A tryptophan on a beta strand is the landmark of this site on the bacterial biopolymer transporter Tol. Our starting minibinder rests a helix against it and pairs a short strand with a neighbouring strand of the target. All the structures and binding effects here are computed, not measured.

The target: MQTPKSKVFWLAGVEVATGKGIRYPIQRQHWSVHFNLSPDGKRFAGDGGGPRSVAAPGNGQWIYLFTPRGRELQVEKLVDLRNHDYRLEPNVTFTPDGKWVVFRSNMHGGSHVYAVEVAPAP

The starting binder: MSRVEKRIRRARRLGDKSGFYNIRFRSLEEAEEFFEEVGMDPEEYGAREIYEQQKAEDAARAAA

In silico complex, binder last:
Amino acid sequence: MQTPKSKVFWLAGVEVATGKGIRYPIQRQHWSVHFNLSPDGKRFAGDGGGPRSVAAPGNGQWIYLFTPRGRELQVEKLVDLRNHDYRLEPNVTFTPDGKWVVFRSNMHGGSHVYAVEVAPAP
Amino acid sequence: MSRVEKRIRRARRLGDKSGFYNIRFRSLEEAEEFFEEVGMDPEEYGAREIYEQQKAEDAARAAA
């Protein structure tokens, strides 16, 4: 994926996970304002984007989990952010033990912190 | 057990069991510690604002 603001995220994950320069394509709907690498280096979280977020309309508004499968990413939708206003960036982060993805959101009125459980890596 | 895990377990005890929780804090210090432990600068990511919003909502709920 090549966006104006997020080139570093997919490269950083590739370096940690494999030691190889592999680029994973990210479908337009999964482009995200912020990405975060899991503590074990095997997966990424992304926070999607709203109408004014990444370079063009078409972002999905979800907290995503990306799992490398060969040269591609398997994508899982963890949390529906349809009611989130992306003027507040969710800024996804794995917990140190990798069991949870933490983010902030205004989707229920006001700014709150949320955690969503993720299954163990295979 | 880390402070992050303690906060998530407390939220689970007080909330639903869906694996998706609104993390509540008992003090600003707890919020700041949670943010620091997950690598989110408390000032940059608004720990105080989130805690103050939580307090306002709790007060409104108690008054209703």

Each design is built on, and compared with, the best so far, which we call the parent sequence. Swaps are always in the 64-residue binder, and any higher residue number belongs to the target.

## Position 23

What does isoleucine 23 to valine do to binding? It enhances predicted binding, making this the parent sequence. The smaller loop residue keeps its backbone hydrogen bond to target Val113 and its packing against Val113 and Tyr114, but leaves Ala115. Binder Leu14 and Met40 now reach Tyr114 and Thr93 respectively, so the trim may let the binder settle closer.

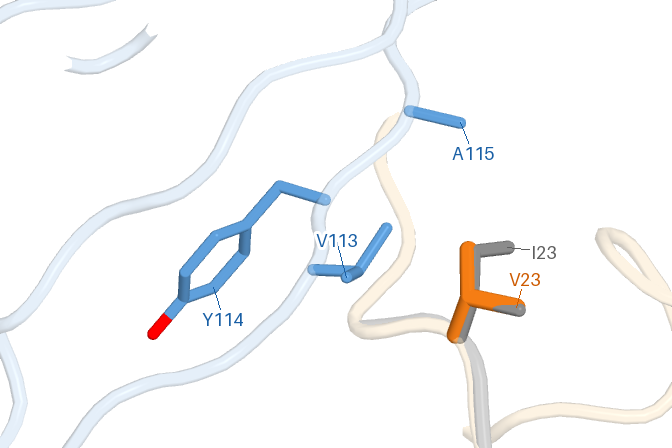
Isoleucine 23 (gray) to valine (orange), with target Val113, Tyr114 and Ala115 (blue). Each close-up shows one of several predicted models, with close polar atoms joined by dashes; the text counts only contacts that most of the models share.

## Position 5

Is binding preserved with glutamate 5 to isoleucine? Yes, essentially, in the prediction, and the parent sequence stays. This first-helix position escapes the like charge of target Asp97 and meets Thr95, but gives up Trp100 and a salt bridge to Lys99. Binder Arg9 also loses Trp100 and Glu117. Gains and losses may cancel.

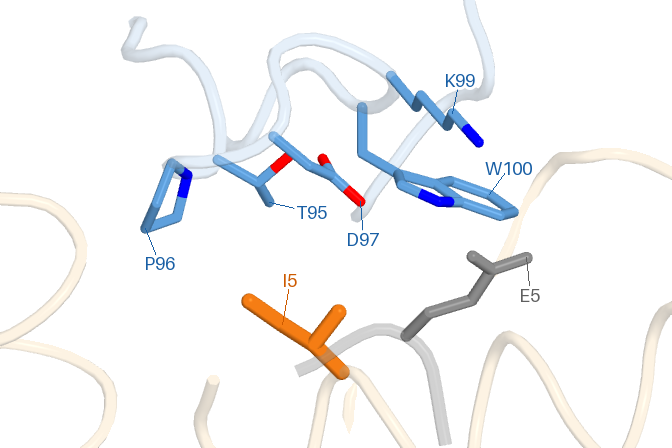
Glutamate 5 to isoleucine, with target Thr95, Asp97, Lys99 and Trp100.

## Position 53

Could glutamine 53 to serine cost the binder some grip? No, the modelled grip tightens, and the swap carries forward. From the third helix, glutamine touched only target Gly110. Serine also nestles against Ser111 and hydrogen-bonds to its backbone, suggesting that a short polar side chain suits this target loop.

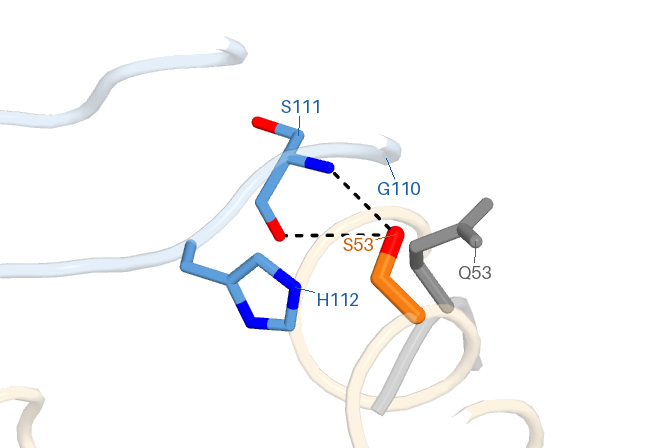
Glutamine 53 to serine, with target Gly110, Ser111 and His112.

## Position 18

Serine 18 to asparagine: keep, cut or indifferent? Indifferent; predicted binding is flat, so serine stays. This loop position had no lasting target contact, and asparagine only grazes Glu117.

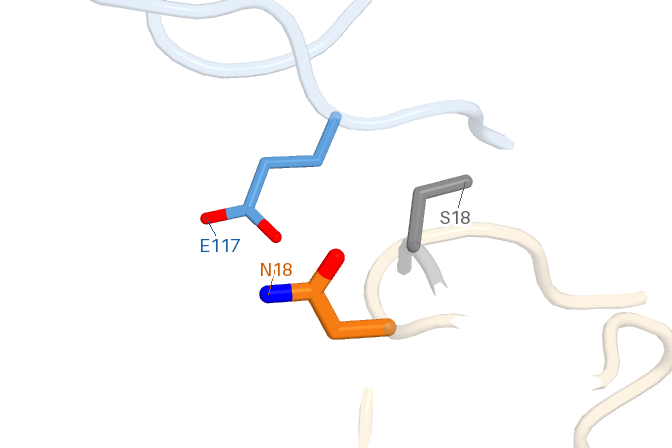
Serine 18 to asparagine, with target Glu117.

## Position 21

Is complex formation favoured or disfavoured by tyrosine 21 to phenylalanine? Disfavoured, by the prediction, so tyrosine stays. Both strand residues lie against target Trp100 and pair backbones with Ala115. Elsewhere, binder Glu5 and Arg9 leave Trp100, Glu5 meets Asp97, and Arg12 replaces Arg9 in the salt bridge to Glu117. The hydroxyl may help position the first helix.

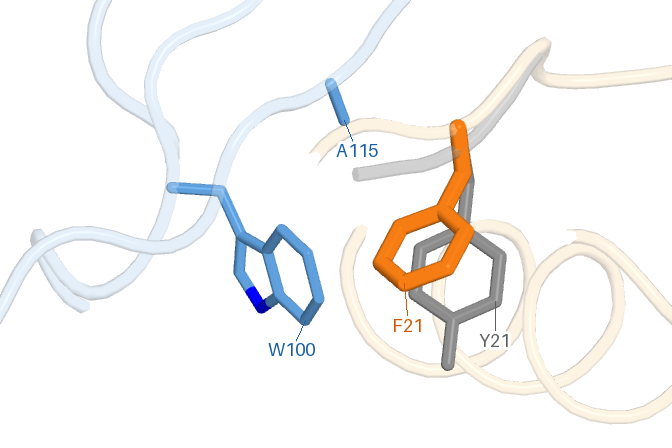
Tyrosine 21 to phenylalanine, with target Trp100 and Ala115.

## Positions 4 and 38

What do valine 4 to isoleucine and valine 38 to leucine do together? They enhance computed binding, and both join the parent sequence. Ile4 adds target Pro96 to its Thr95 contact. Where Val38 skimmed that loop, Leu38 sits against Thr95 and Val102. Binder Tyr45 also gains hydrogen bonds to the backbone of Pro90 and Asn91. Longer hydrophobic side chains probably fill the space better, though neither swap can be credited alone.

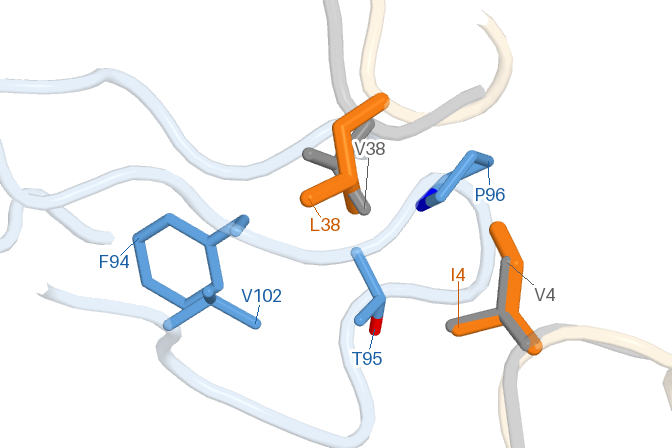
Valine 4 to isoleucine and valine 38 to leucine, with target Thr95, Pro96 and Val102.

## Positions 35 and 40

Is binding preserved with phenylalanine 35 to leucine and methionine 40 to leucine? Preserved and improved, in the prediction, and both carry forward. Yet position 35, in the second helix, loses target Val113, and loop position 40 now only brushes Thr93. The contacts don't explain this gain.

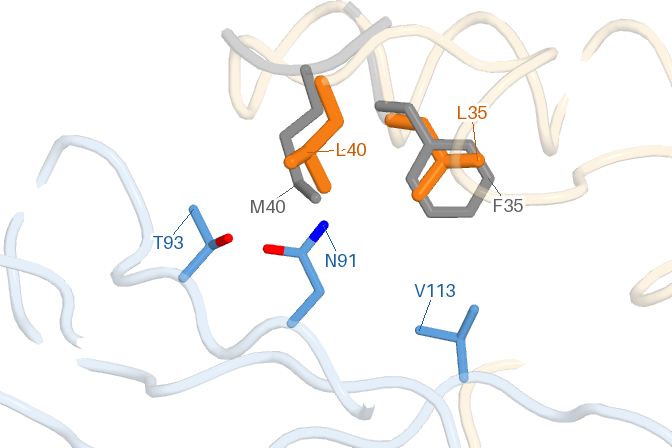
Phenylalanine 35 and methionine 40 to leucines, with target Asn91, Thr93 and Val113.

## Positions 45 and 53

Could tyrosine 45 to serine, with serine 53 to glutamine, cost some grip? Yes, the modelled grip loosens sharply, and both are dropped. Ser45 keeps a backbone hydrogen bond to target Arg104, but loses tyrosine's packing and its bonds to the backbone of Pro90, Asn91 and Arg104. Gln53 gives up Ser111 and His112, undoing an earlier improvement, so both swaps probably hurt.

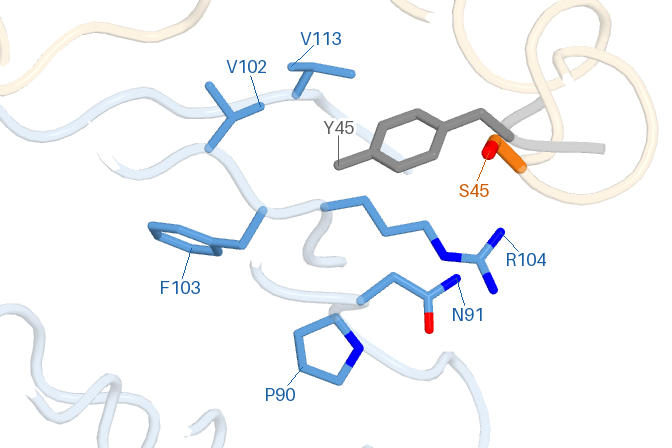
Tyrosine 45 to serine, with target Pro90, Asn91 and Arg104.

## Position 36

What's the call on glutamate 36 to arginine? Indifferent; predicted binding is flat, and the parent sequence stands. Neither residue holds a target contact, which is probably why reversing the charge matters so little.

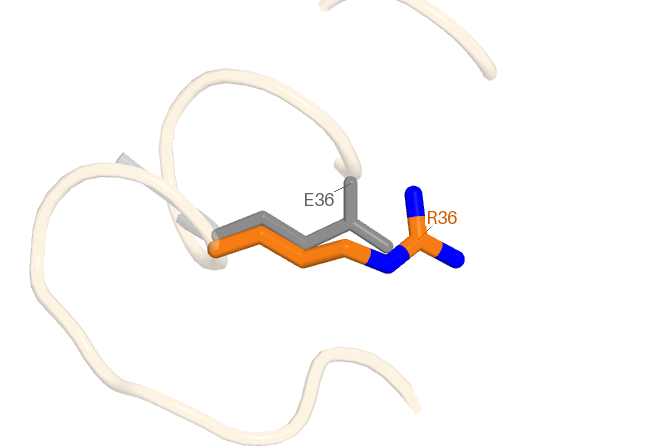
Glutamate 36 to arginine, with no target residue close enough to draw.

## Position 20

Does phenylalanine 20 to glutamine favour or disfavour the complex? It disfavours the modelled complex and is dropped. The ring covered target Val79, Phe103, Tyr114 and Val116. Glutamine keeps only Val116, and its new hydrogen bond to the Leu78 backbone apparently cannot repay the lost hydrophobic packing.

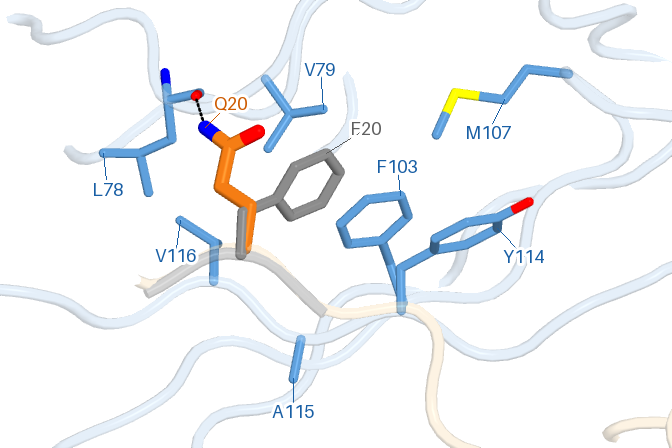
Phenylalanine 20 to glutamine, with target Leu78, Val79, Phe103, Tyr114 and Val116.

## Position 38

What does leucine 38 to tyrosine do to binding? It impairs predicted binding, so leucine stays. Tyrosine keeps target Thr95 but trades Val102 for Pro96, and binder Phe34 loses Val102 too. Valine seemed short here, while tyrosine may be too bulky.

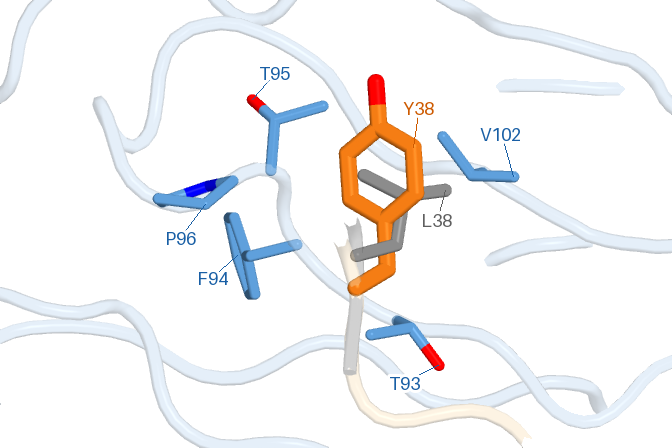
Leucine 38 to tyrosine, with target Thr95, Pro96 and Val102.

## Positions 5 and 50

Is binding preserved with glutamate 5 to leucine and isoleucine 50 to lysine? No, predicted binding is greatly reduced, and neither is kept. Glu5 lay against target Trp100, and Ile50 against Ser111 and Val113, but this design cannot be placed reliably. Since isoleucine was tolerated at 5, a charge beside hydrophobic Val113 is the likelier, though unproven, cause.

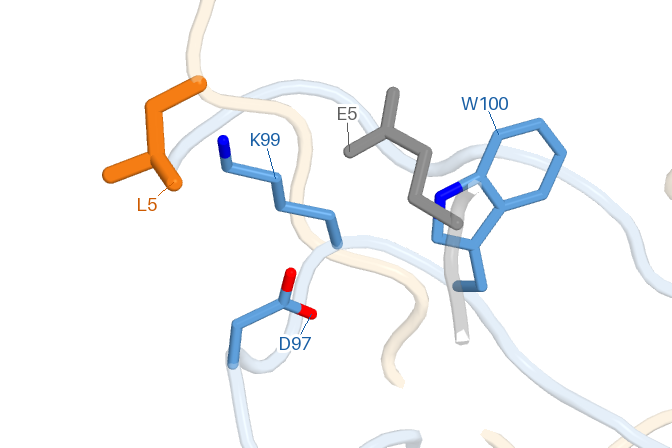
Glutamate 5 to leucine, laid onto the parent sequence's pose, with target Asp97, Lys99 and Trp100.

## Positions 19 and 22

Could glycine 19 to arginine and asparagine 22 to tyrosine cost some grip? Yes, the computed grip loosens, and the parent sequence stands. Arg19 keeps glycine's backbone pairing with target Glu117 and adds contact there, while Tyr22 keeps Tyr114 and hydrogen-bonds to His112. Those gains don't explain the decline; perhaps the loop needs glycine's flexibility.

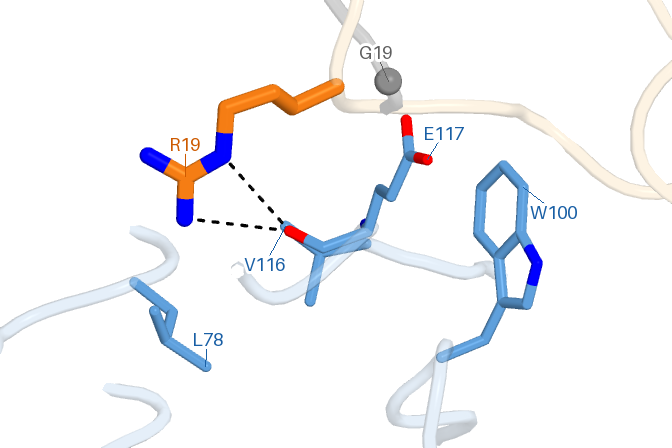
Glycine 19 to arginine, with target Leu78, Trp100, Val116 and Glu117.

## Position 25

Phenylalanine 25 to tryptophan: keep, cut or indifferent? Indifferent; expected binding is flat, so phenylalanine stays. Either ring rests on target Val113. Binder Ile50 gains His112 while Phe34 loses Val102, seemingly an even trade.

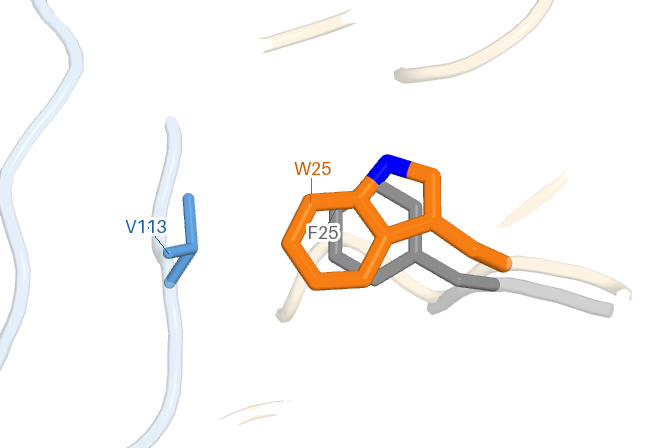
Phenylalanine 25 to tryptophan, with target Val113.

## Positions 19 and 50

Is complex formation favoured by glycine 19 to proline with isoleucine 50 to phenylalanine? It is predicted to be strongly disfavoured, and both are dropped. Gly19 paired with target Glu117, and Ile50 touched Ser111 and Val113, but no trustworthy arrangement emerges now. Proline is rigid and lacks a backbone NH, and phenylalanine may crowd its neighbours; either could be responsible.

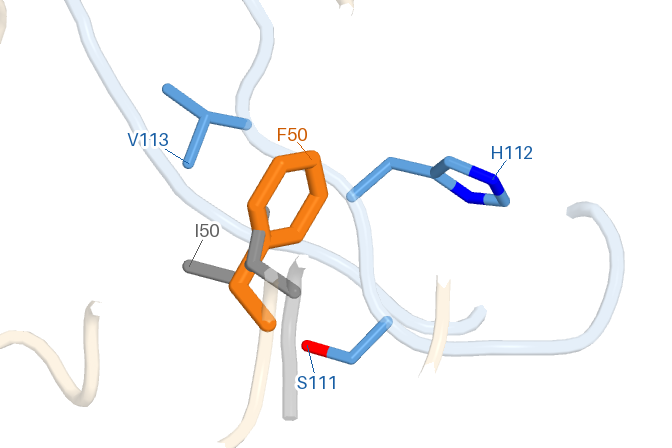
Isoleucine 50 to phenylalanine, with target Ser111, His112 and Val113.

## Positions 22 and 45

What do asparagine 22 to phenylalanine and tyrosine 45 to glutamine do? They severely impair predicted binding, and neither is kept. Phe22 adds target His112 to its Tyr114 contact. Gln45 hydrogen-bonds to Asn91, but loses tyrosine's packing against Arg104 and its bonds to the target backbone. That loss is a plausible cause, though position 22 may contribute.

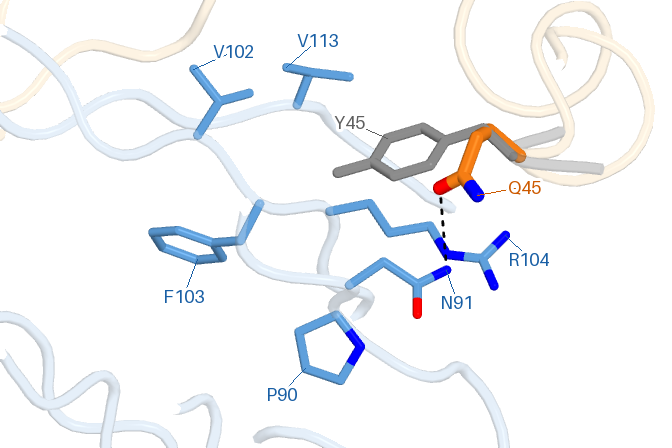
Tyrosine 45 to glutamine, with target Pro90, Asn91 and Arg104.

## What this target wants

The best design carries Ile4, Val23, Leu35, Leu38, Leu40 and Ser53, and is predicted to bind far better than the start, with a confidently modelled interface.

Its sequence: MSRIEKRIRRARRLGDKSGFYNVRFRSLEEAEEFLEELGLDPEEYGAREIYESQKAEDAARAAA

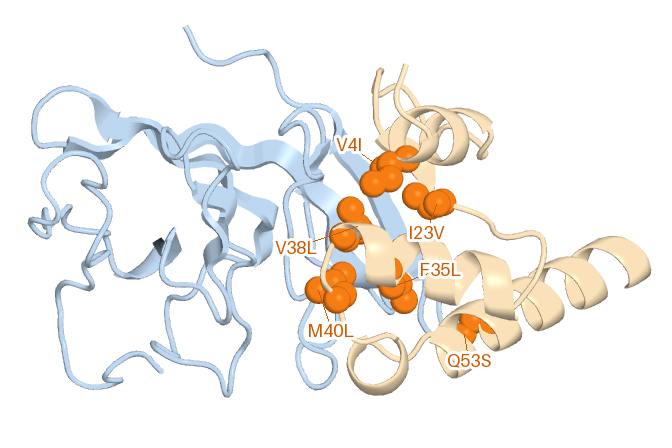
The final complex, with the target pale blue, the binder pale orange and the changed side chains as orange spheres.

The predictions favour a binder whose positions 19, 21 and 23 pair backbones with target Glu117, Ala115 and Val113. Along that stretch, they prefer phenylalanine at 20 on the hydrophobic patch, tyrosine at 21 against Trp100 and compact valine at 23. Around it, they favour medium aliphatic side chains at 4 and 38 near Thr95, leucines at 35 and 40 as a pair, and a small hydrogen-bonding serine at 53 beside Ser111.

They argue against glutamine at 20, phenylalanine at 21 and a bulky ring at 38. Binder Gly19, Asn22, Tyr45 and Ile50 also look worth keeping, although each was changed only alongside another swap. Every large predicted loss replaced either Tyr45, which reaches the target backbone around Asn91 and Arg104, or Ile50, which lies against Val113.